# Interface review of a minibinder against a Streptomyces DUF6461 protein

The starting design was a 63-residue minibinder that lay with its first two helices against a DUF6461 domain-containing protein from Streptomyces. All structures and outcomes described here were computational predictions, and none was measured experimentally.

Target sequence: MNAGAGEGINIDWNKMASSWTLDMSQHFCLTVTFRRSAEEVVGIYGADADRFSWVPSREAPEAPRSGTSLRAGVLGKWAFCIEFENFIGSTHAIMRDLSAQTECLVLLTTEKGLTMFSSVVDGEVIERFEPGYPPSTQGRSPHGYADEIHGLVADGLGPVAASLRSIALRVGHSLTTEILHGPLLSVVIDDFDRQALAHPDPPLLFPAPPPGGSGPLGRRLL

Starting binder sequence: MAEKISWKEILRVYAEFDSDDDPELNELYYRVIFIKMDGEKIPEEELDELVNRLLERYRRERQ

Modelled complex:
Amino acid sequence: MNAGAGEGINIDWNKMASSWTLDMSQHFCLTVTFRRSAEEVVGIYGADADRFSWVPSREAPEAPRSGTSLRAGVLGKWAFCIEFENFIGSTHAIMRDLSAQTECLVLLTTEKGLTMFSSVVDGEVIERFEPGYPPSTQGRSPHGYADEIHGLVADGLGPVAASLRSIALRVGHSLTTEILHGPLLSVVIDDFDRQALAHPDPPLLFPAPPPGGSGPLGRRLL
Amino acid sequence: MAEKISWKEILRVYAEFDSDDDPELNELYYRVIFIKMDGEKIPEEELDELVNRLLERYRRERQ
């Protein structure tokens, strides 16, 4: 018997970001929230408790065209929720509600290479940045995650791997491929409603990257 | 008449084409995404334009 049997069983966070599961998705949004249960988290996303099931990934309900699949579980005192098809966890309303009276970390990576890391405490975005890009606003941020992640990138990790490593250091646990494919709280939510695309909440604490500036968003806009 | 589309579908359709081919669509896409992520209300006309452009591109490339 080999502890390295199967691609995800012994992969650390760096290898997990390059693992077949995460590389093949090309998109995911991961939230980790301190002192919440998996049920509380998916409820904040809008899931109906009558539709919860604790199943491995191959048994998880398939989302219809207008829906999105959530998979949630626990890592020590933290609850995580991952979506491979959407970014609900990275929207202001969800980050606000997840982080109420606690801390939430959010890692979004999208097709074509946008990666965004957010640290949110009690409804307030403390840090939000693109891993691997040293924007000027980092000099005003009081923490901690931007410096750590950029240090890891400078040491040779990819931006996603560096972000996952920093999350694992904060949480004290690794989100392995075995955990991701094993029994997790699984539920489908509806994201078809056009009203869900508009939100009147106040702007986040730091500005979006400017159009046409440095970094990958500026290059893409050109 | 524009069809309703979910955020999942917006992300999936955009991922299927090379963003370098249409810089104006790329700019519109990211502007809308960042308005949404920043918690601001997306101007209805910009959202409708994005959806219509993505649907037109998607249909054209499947012919």
């Amino acid at each position: 018997m080999n502890a390295g049997a199967g691609e995800g069983i012994n992969i650390d966070w760096n290898k997990m970001a390059s693992s077949w599961t995460l590389d093949m998705s090309q998109h995911f949004c991961l939230t980790v929230t301190f002192r919440r249960s998996a049920e509380e988290v998916v409820g904040i996303y809008g899931a109906d408790a009558d539709r919860f099931s604790w199943v491995p990934s191959r048994e998880a309900p398939e989302a219809p065209r207008s829906g999105t699949s959530l998979r949630a579980g626990v890592l020590g005192k933290w609850a995580f929720c991952i979506e491979f098809e959407n970014f609900i966890g990275s929207t202001h309303a969800i980050m606000r509600d997840l982080s109420a009276q606690t801390e939430c970390l959010v890692l979004l990576t999208t097709e074509k290479g946008l990666t965004m890391f957010s640290s949110v405490v009690d409804g307030e975005v403390i840090e939000r940045f693109e891993p691997g890009y040293p924007p000027s606003t980092q000099g005003r941020s009081p923490h901690g995650y931007a410096d750590e992640i950029h240090g890891l990138v400078a040491d040779g990790l990819g931006p996603v791997a560096a972000s996952l490593r920093s999350i694992a250091l904060r949480v004290g646990h690794s989100l392995t491929t075995e955990i991701l494919h094993g029994p997790l709280l699984s539920v489908v939510i509806d994201d078809f409603d056009r009203q869900a695309l508009a939100h009147p909440d106040p702007p986040l604490l730091f500005p979006a990257p400017p159009p046409g500036g440095s970094g990958p968003l500026g290059r893409r806009l050109l | 008449m524009a069809e309703k589309i979910s955020w999942k579908e917006i992300l999936r359709v955009y991922a299927e084409f090379d963003s370098d081919d249409d810089p104006e669509l790329n700019e519109l896409y990211y502007r809308v995404i960042f308005i949404k992520m920043d918690g601001e209300k997306i101007p209805e006309e910009e959202l409708d334009e994005l959806v219509n452009r993505l649907l037109e591109r998607y249909r054209r490339e499947r012919q």

At the centre of the interface, binder residues W7 and L11 from helix 1 and I33, K36 and M37 from helix 2 gathered around the target's F87. Nearby, the binder's Y30, F34 and M37 covered a hydrophobic patch that included target residues L108, L114, M116 and L217. Salt bridges flanked this core, joining binder K8, E9 and D38 to target E85, R65 and R128, respectively. The end of helix 1 and the following loop met the target's E111 and K112.

Each step was made from the best design so far, called the reference, and compared with it.

## Step 1: K36L and G39N

The variant carrying K36L and G39N ranked lower than the starting design and was dropped. Binder K36 had rested against the target's F87, while G39, in the loop after helix 2, had only grazed target H92, H199 and P200. The variant could not be placed reliably, so its contacts were unknown. Glycine allows turns that most residues strain to adopt, which may have mattered, but either substitution could have been responsible.

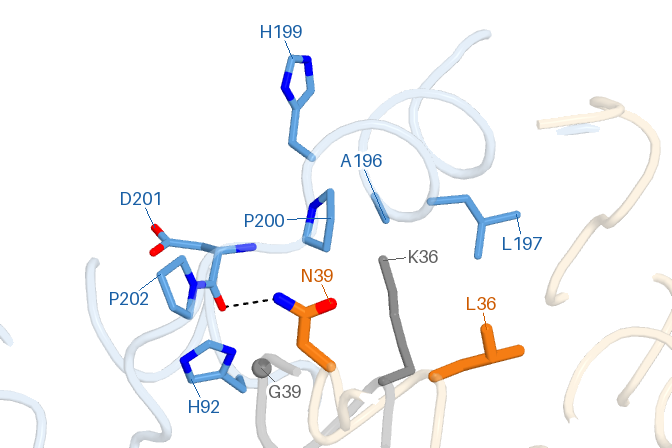
Binder G39N and K36L near target H92, L197, H199 and P200, with old side chains in gray, new ones in orange and target residues in blue. These views use one predicted model apiece and draw its polar contacts as dashes; only those that persist from model to model count as bonds in the text.

## Step 2: W7Q and M37I

With W7Q and M37I, computed binding went down, and neither was kept. Both original residues had touched the target's F87, and M37 had also reached target L108 and hydrogen-bonded through its backbone to R128. No dependable binding mode emerged for the variant. Isoleucine, being shorter and branched near the backbone, may have lacked methionine's reach, although its effect was not separated from that of W7Q.

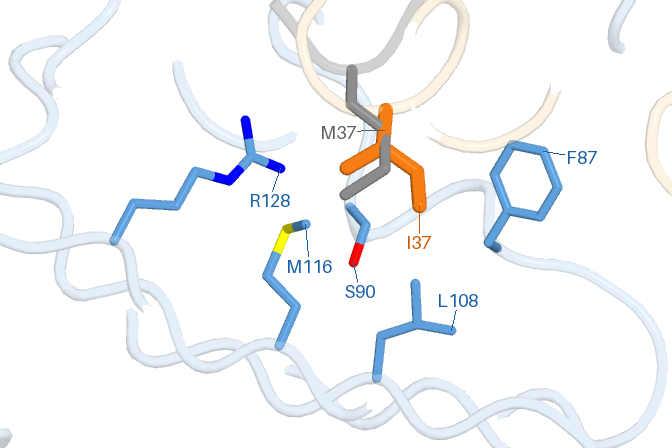
Binder M37I among target F87, S90, L108, M116 and R128.

## Step 3: S6Q and E40S

After S6Q and E40S, predicted affinity was far lower, so the reference stood. Both were loop positions at the edge of the site, where binder S6 had brushed target R65, S66, D191 and F192, and binder E40 had just reached target H199. The model gave the variant no trustworthy placement, and such light contacts did not explain so large a loss.

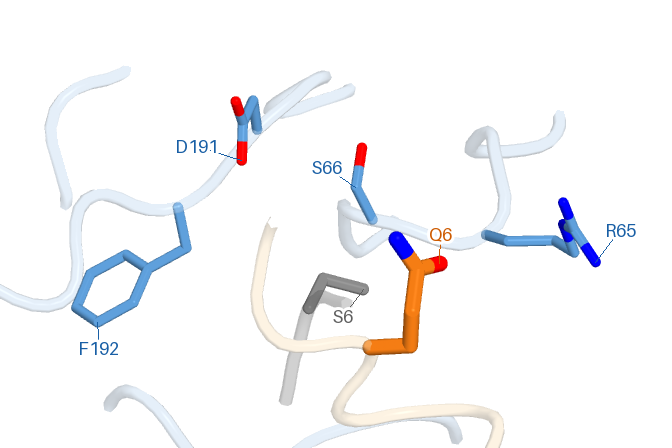
Binder S6Q beside target R65, S66, D191 and F192.

## Step 4: G39Y

G39Y alone made the design less likely to bind, by the model, and was set aside. The glycine had made only glancing contact around the target's H92 and P200, and the position of the tyrosine variant was uncertain. Taken with step 1, the result suggested that this loop needed glycine's small size or backbone freedom.

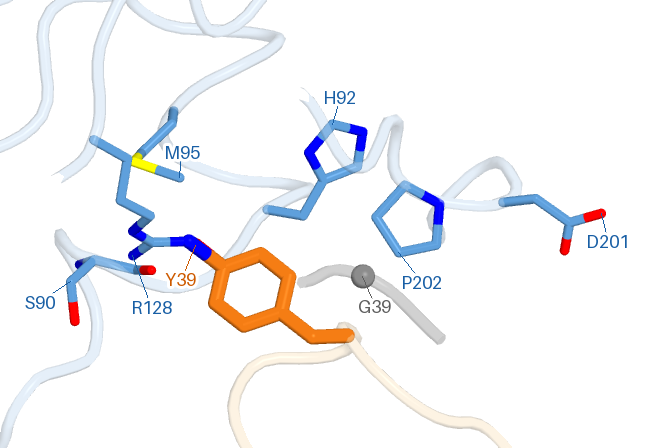
Binder G39Y with target S90, H92, M95, R128, D201 and P202.

## Step 5: M37Y and D38L

Combining M37Y with D38L sent computed binding far down, and the pair was discarded. In helix 2, a rigid ring replaced the flexible methionine that had fitted against target F87 and L108, and a hydrophobic side chain replaced the aspartate paired with target R128. Crowding in the core and a poor partner for the arginine were both plausible causes, but there was no reliable complex in which to check them.

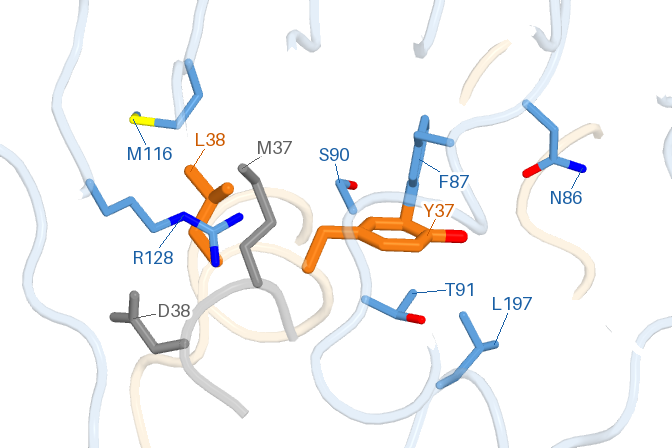
Binder M37Y and D38L near target F87, S90, M116 and R128.

## Step 6: M37I and D38E

The design with M37I and D38E ranked lower, leaving the reference unchanged. Glutamate preserved the charge that had paired with target R128, though the variant's placement was too uncertain to show whether the salt bridge survived. M37I had now appeared in two losing pairs, which pointed toward a preference for methionine against target F87 and L108 without proving it.

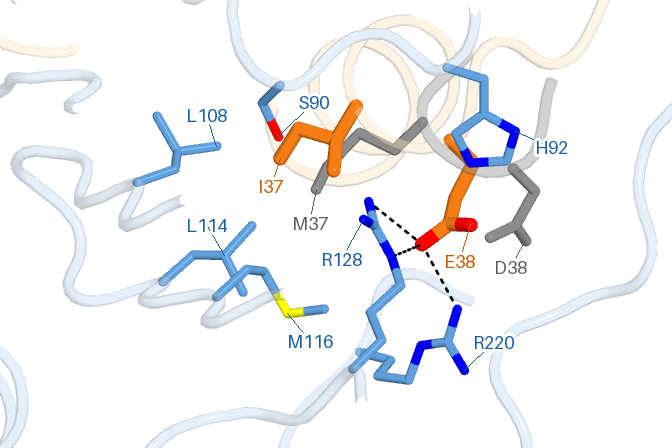
Binder M37I and D38E with target H92, L108, L114, M116, R128 and R220.

## Step 7: D38Q

D38Q left predicted affinity about the same and was not carried forward. The salt bridge to target R128 disappeared, and the glutamine only skimmed that residue and H92. The bridge therefore seemed dispensable in the starting design, at least when the replacement remained polar.

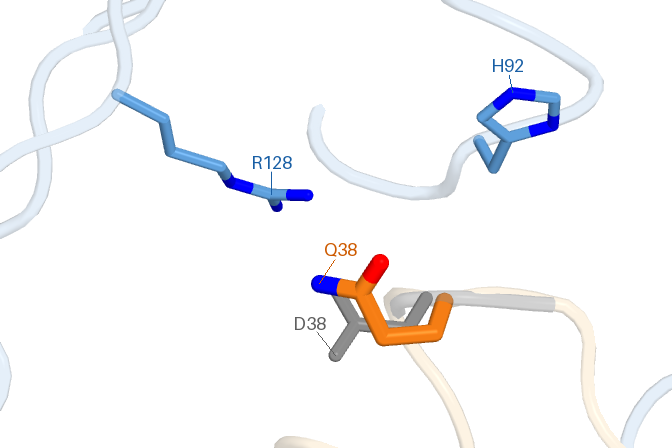
Binder D38Q near target H92 and R128, with the old binder laid onto the new pose.

## Step 8: L11H

By the model, the L11H variant was less likely to bind, so leucine stayed. Binder L11 had nestled against target H27, N86 and F87 in the middle of the site. The variant found no convincing position on the target. A flat, polar histidine was probably a poor substitute for an aliphatic side chain beside the F87 ring.

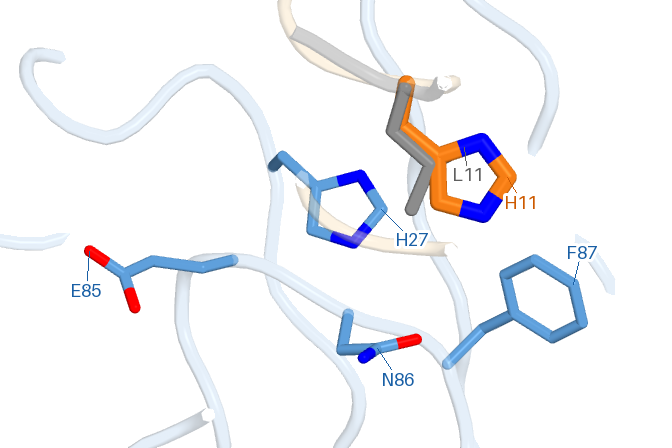
Binder L11H near target H27, E85, N86 and F87, with the variant laid onto the earlier design's pose.

## Step 9: A15T and E44H

A15T with E44H ranked about level with the reference, which was retained. Binder T15 kept alanine's contact with target E111 and added K112, while H44 in helix 3 reached target L197, where the glutamate had made no lasting contact. The binder shifted, and its I5 and S6 gained hydrogen bonds to target D193 and D191. In exchange, binder K8 lost its bond to the target's R65 backbone and its contact with G67, and binder L11 left target N86. The gains and losses appeared to cancel.

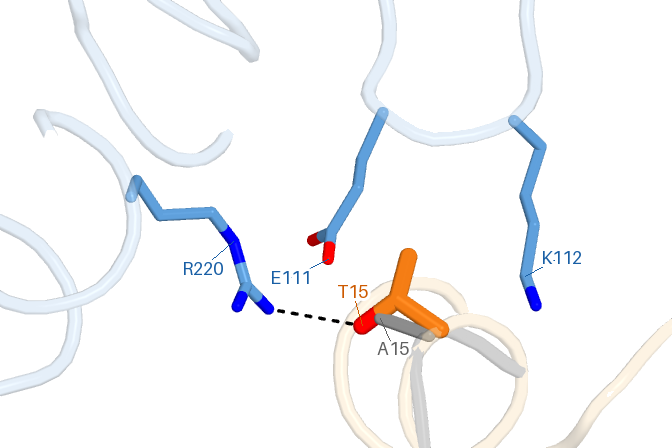
Binder A15T with target E111, K112 and R220, the old binder laid onto the new pose.

## Step 10: I5L and Y30F

With I5L and Y30F, predicted affinity was far higher, and this variant became the reference. Binder Y30 had lain against target L114 and R220, whereas F30 kept only L114. Binder residue 5 remained peripheral, trading faint contacts with target F192, R194 and L197 for one with R65.

The pose moved as well. Binder K4 and S6 gained hydrogen bonds to target R65 as binder K8 lost its own, and binder W7 picked up target F192. Removing the tyrosine hydroxyl may have suited the hydrophobic surface around L114, and leucine may have helped the N-terminal loop settle, but neither substitution could be credited alone.

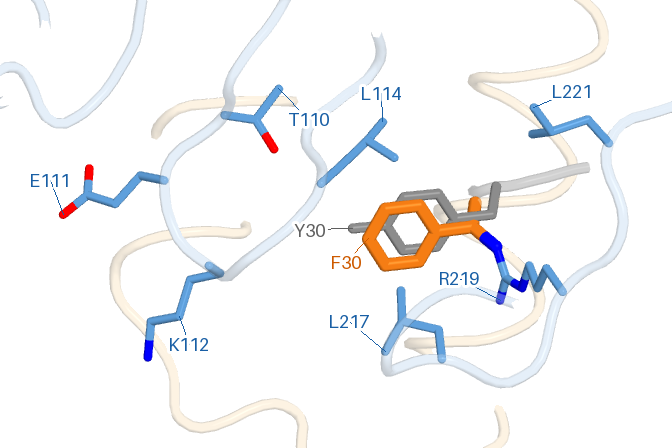
Binder Y30F near target T110, K112, L114 and L217.

## Step 11: F17I

F17I sent computed binding up and was carried into the reference. Both residues, in the loop after helix 1, hydrogen-bonded to target K112 through the backbone. With isoleucine the binder shifted, and K112 gained further hydrogen bonds from the binder's Y14 backbone and S19. The benefit thus looked indirect, with the smaller side chain perhaps letting the loop close around the lysine.

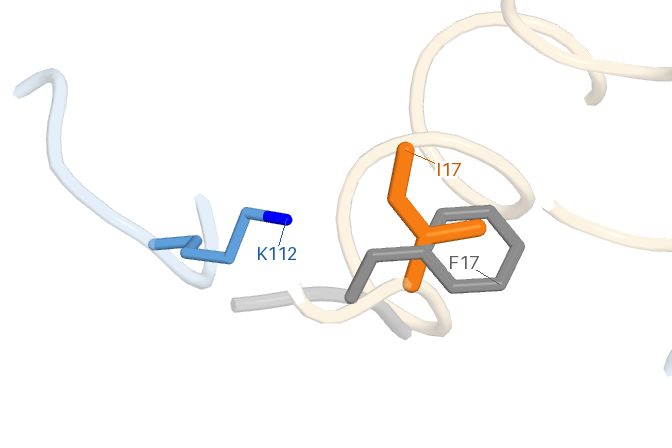
Binder F17I beside target K112, with the old binder laid onto the new pose.

## Step 12: W7N and I35K

W7N together with I35K ranked higher, and both were kept. Binder W7 had contacted target F87 and F192 and hydrogen-bonded to D193, while N7 retained only F87. In helix 2, I35 had had no persistent partner, and K35 merely brushed target R220. Elsewhere, binder F30 gained target P216, and binder F34 gained target L217 and R220. Closer seating of helix 2 may have outweighed the lost tryptophan contacts, though which substitution caused it was unresolved.

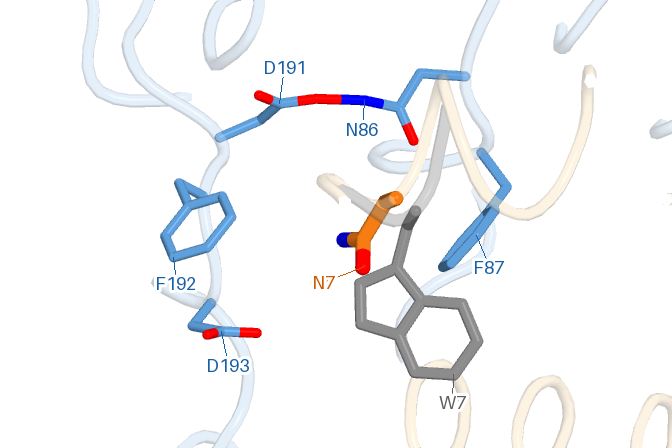
Binder W7N with target N86, F87, D191, F192 and D193.

## Step 13: R12M and K36D

R12M and K36D lowered predicted affinity and were not adopted. Binder residue 12 exchanged a marginal contact with target E111 for one with target I11, and D36 still touched target F87 as the lysine had. These contacts did not account for the decline. One possibility was that aspartate offered the ring less hydrocarbon and supported the helix less well; another was that the binder's more negative charge was unfavorable.

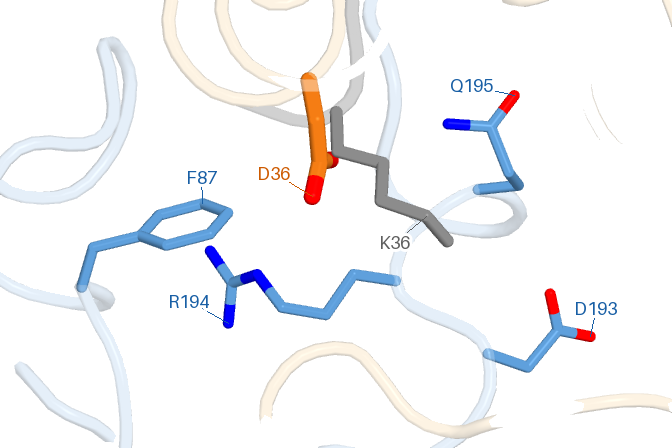
Binder K36D near target F87, D193, R194 and Q195.

## Step 14: S19T and K41Y

After S19T and K41Y, the model judged the design less likely to bind, and the reference held. Binder T19 preserved serine's hydrogen bond to target K112. Binder K41, however, had leaned on target L197, and Y41 found no stable partner. The pose also moved, separating binder F34 from target R220. The lost packing offered a possible explanation, although S19T could not be cleared.

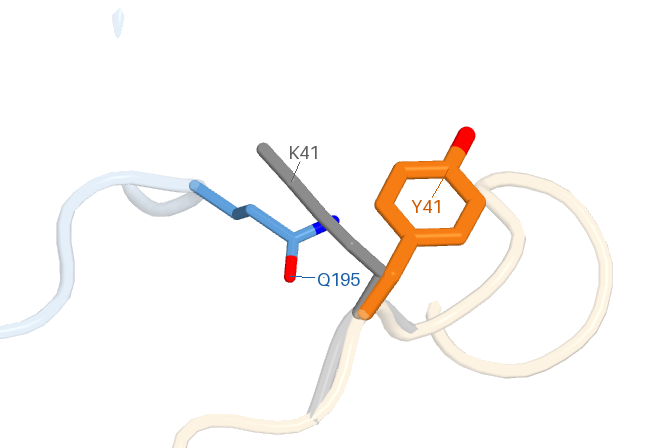
Binder K41Y and target Q195, with the old binder laid onto the new pose.

## Step 15: E9D and D38M

The E9D and D38M variant ranked far lower and was rejected. Binder D9 maintained the salt bridge to target R65. Binder D38 had by now been bridging both R128 and R220 of the target, whereas M38 simply lay against R128 and L204. As the binder shifted, its F30 and F34 both lost target P216, and F34 also lost L114. Since glutamine had been tolerated in step 7, the trouble may have been a hydrophobic residue between arginines, or loss of the newer R220 bridge. A contribution from the shorter D9 remained possible.

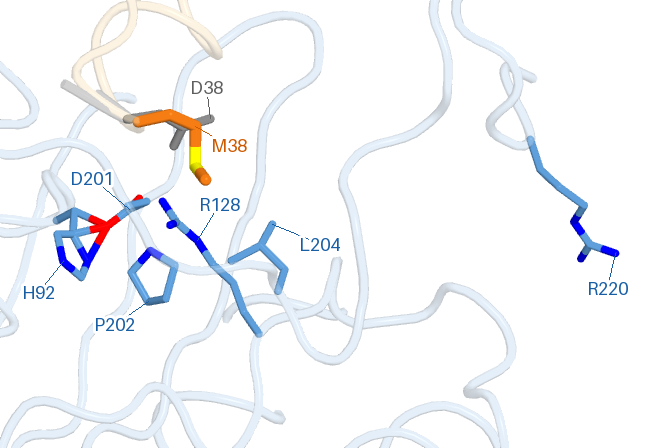
Binder D38M among target H92, R128, L204 and R220.

## Step 16: I17V and F30K

With I17V and F30K, computed binding fell, so neither was retained. Binder V17 kept the backbone hydrogen bond to target K112, but K30 made no consistent contact where F30 had covered target G113 and P216. In the shifted pose, binder F34 lost target P216 and binder M37 lost target M116, while binder N7 gained a hydrogen bond to target D193. A charged lysine probably suited this nonpolar surface poorly, though it was not tested alone.

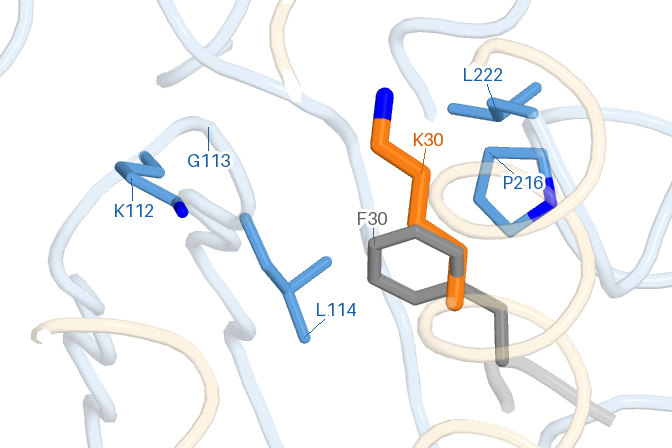
Binder F30K near target K112, G113, L114 and P216.

## The resulting design and the target's preferences

The best design was the reference from step 12, which carried I5L, W7N, F17I, Y30F and I35K and ranked far higher than the start.

Final binder sequence: MAEKLSNKEILRVYAEIDSDDDPELNELYFRVIFKKMDGEKIPEEELDELVNRLLERYRRERQ

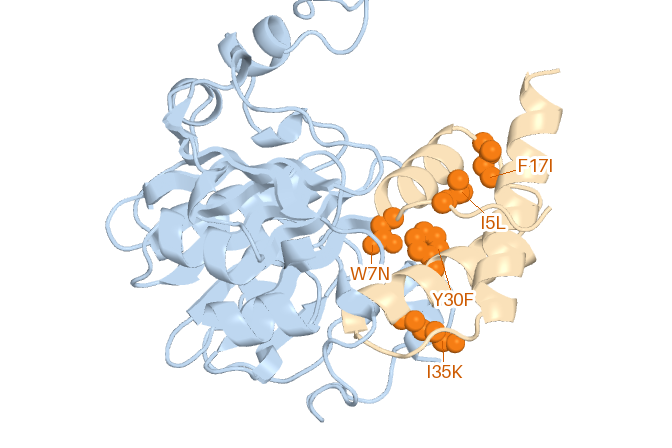
The whole final complex, with the target in pale blue, the binder in pale orange and the side chains that differ from the start as orange spheres.

The predictions favored a largely hydrophobic core. In the confidently modelled final complex, binder N7, L11, I33, K36 and M37 surrounded target F87, with leucine preferred to histidine at 11, methionine apparently suited to 37, and no large ring required at 7. Phenylalanines at binder positions 30 and 34 covered the surface formed by target G113, L114, M116, P216 and L217.

Around that core, the favored design matched the target's charges. Binder K8 paired with target E85, binder E9 with target R65, and binder D38 with target R128 and R220, the latter also bridged by binder E40. Binder K4 and S6 hydrogen-bonded to target R65. Binder Y14, I17 and S19 held target K112, with isoleucine preferred to phenylalanine at 17.

The clearest things to avoid, by the model, were histidine at binder position 11 and tyrosine in place of G39. Paired substitutions argued more tentatively against lysine at 30, branched or aromatic residues at 37, hydrophobic residues at 38, and replacing K36, K41 or the S6 and E40 pair. Gains in predicted affinity came with new contacts away from the substituted positions, suggesting that this target favored side chains that let helix 2 and the binder's loops seat closely.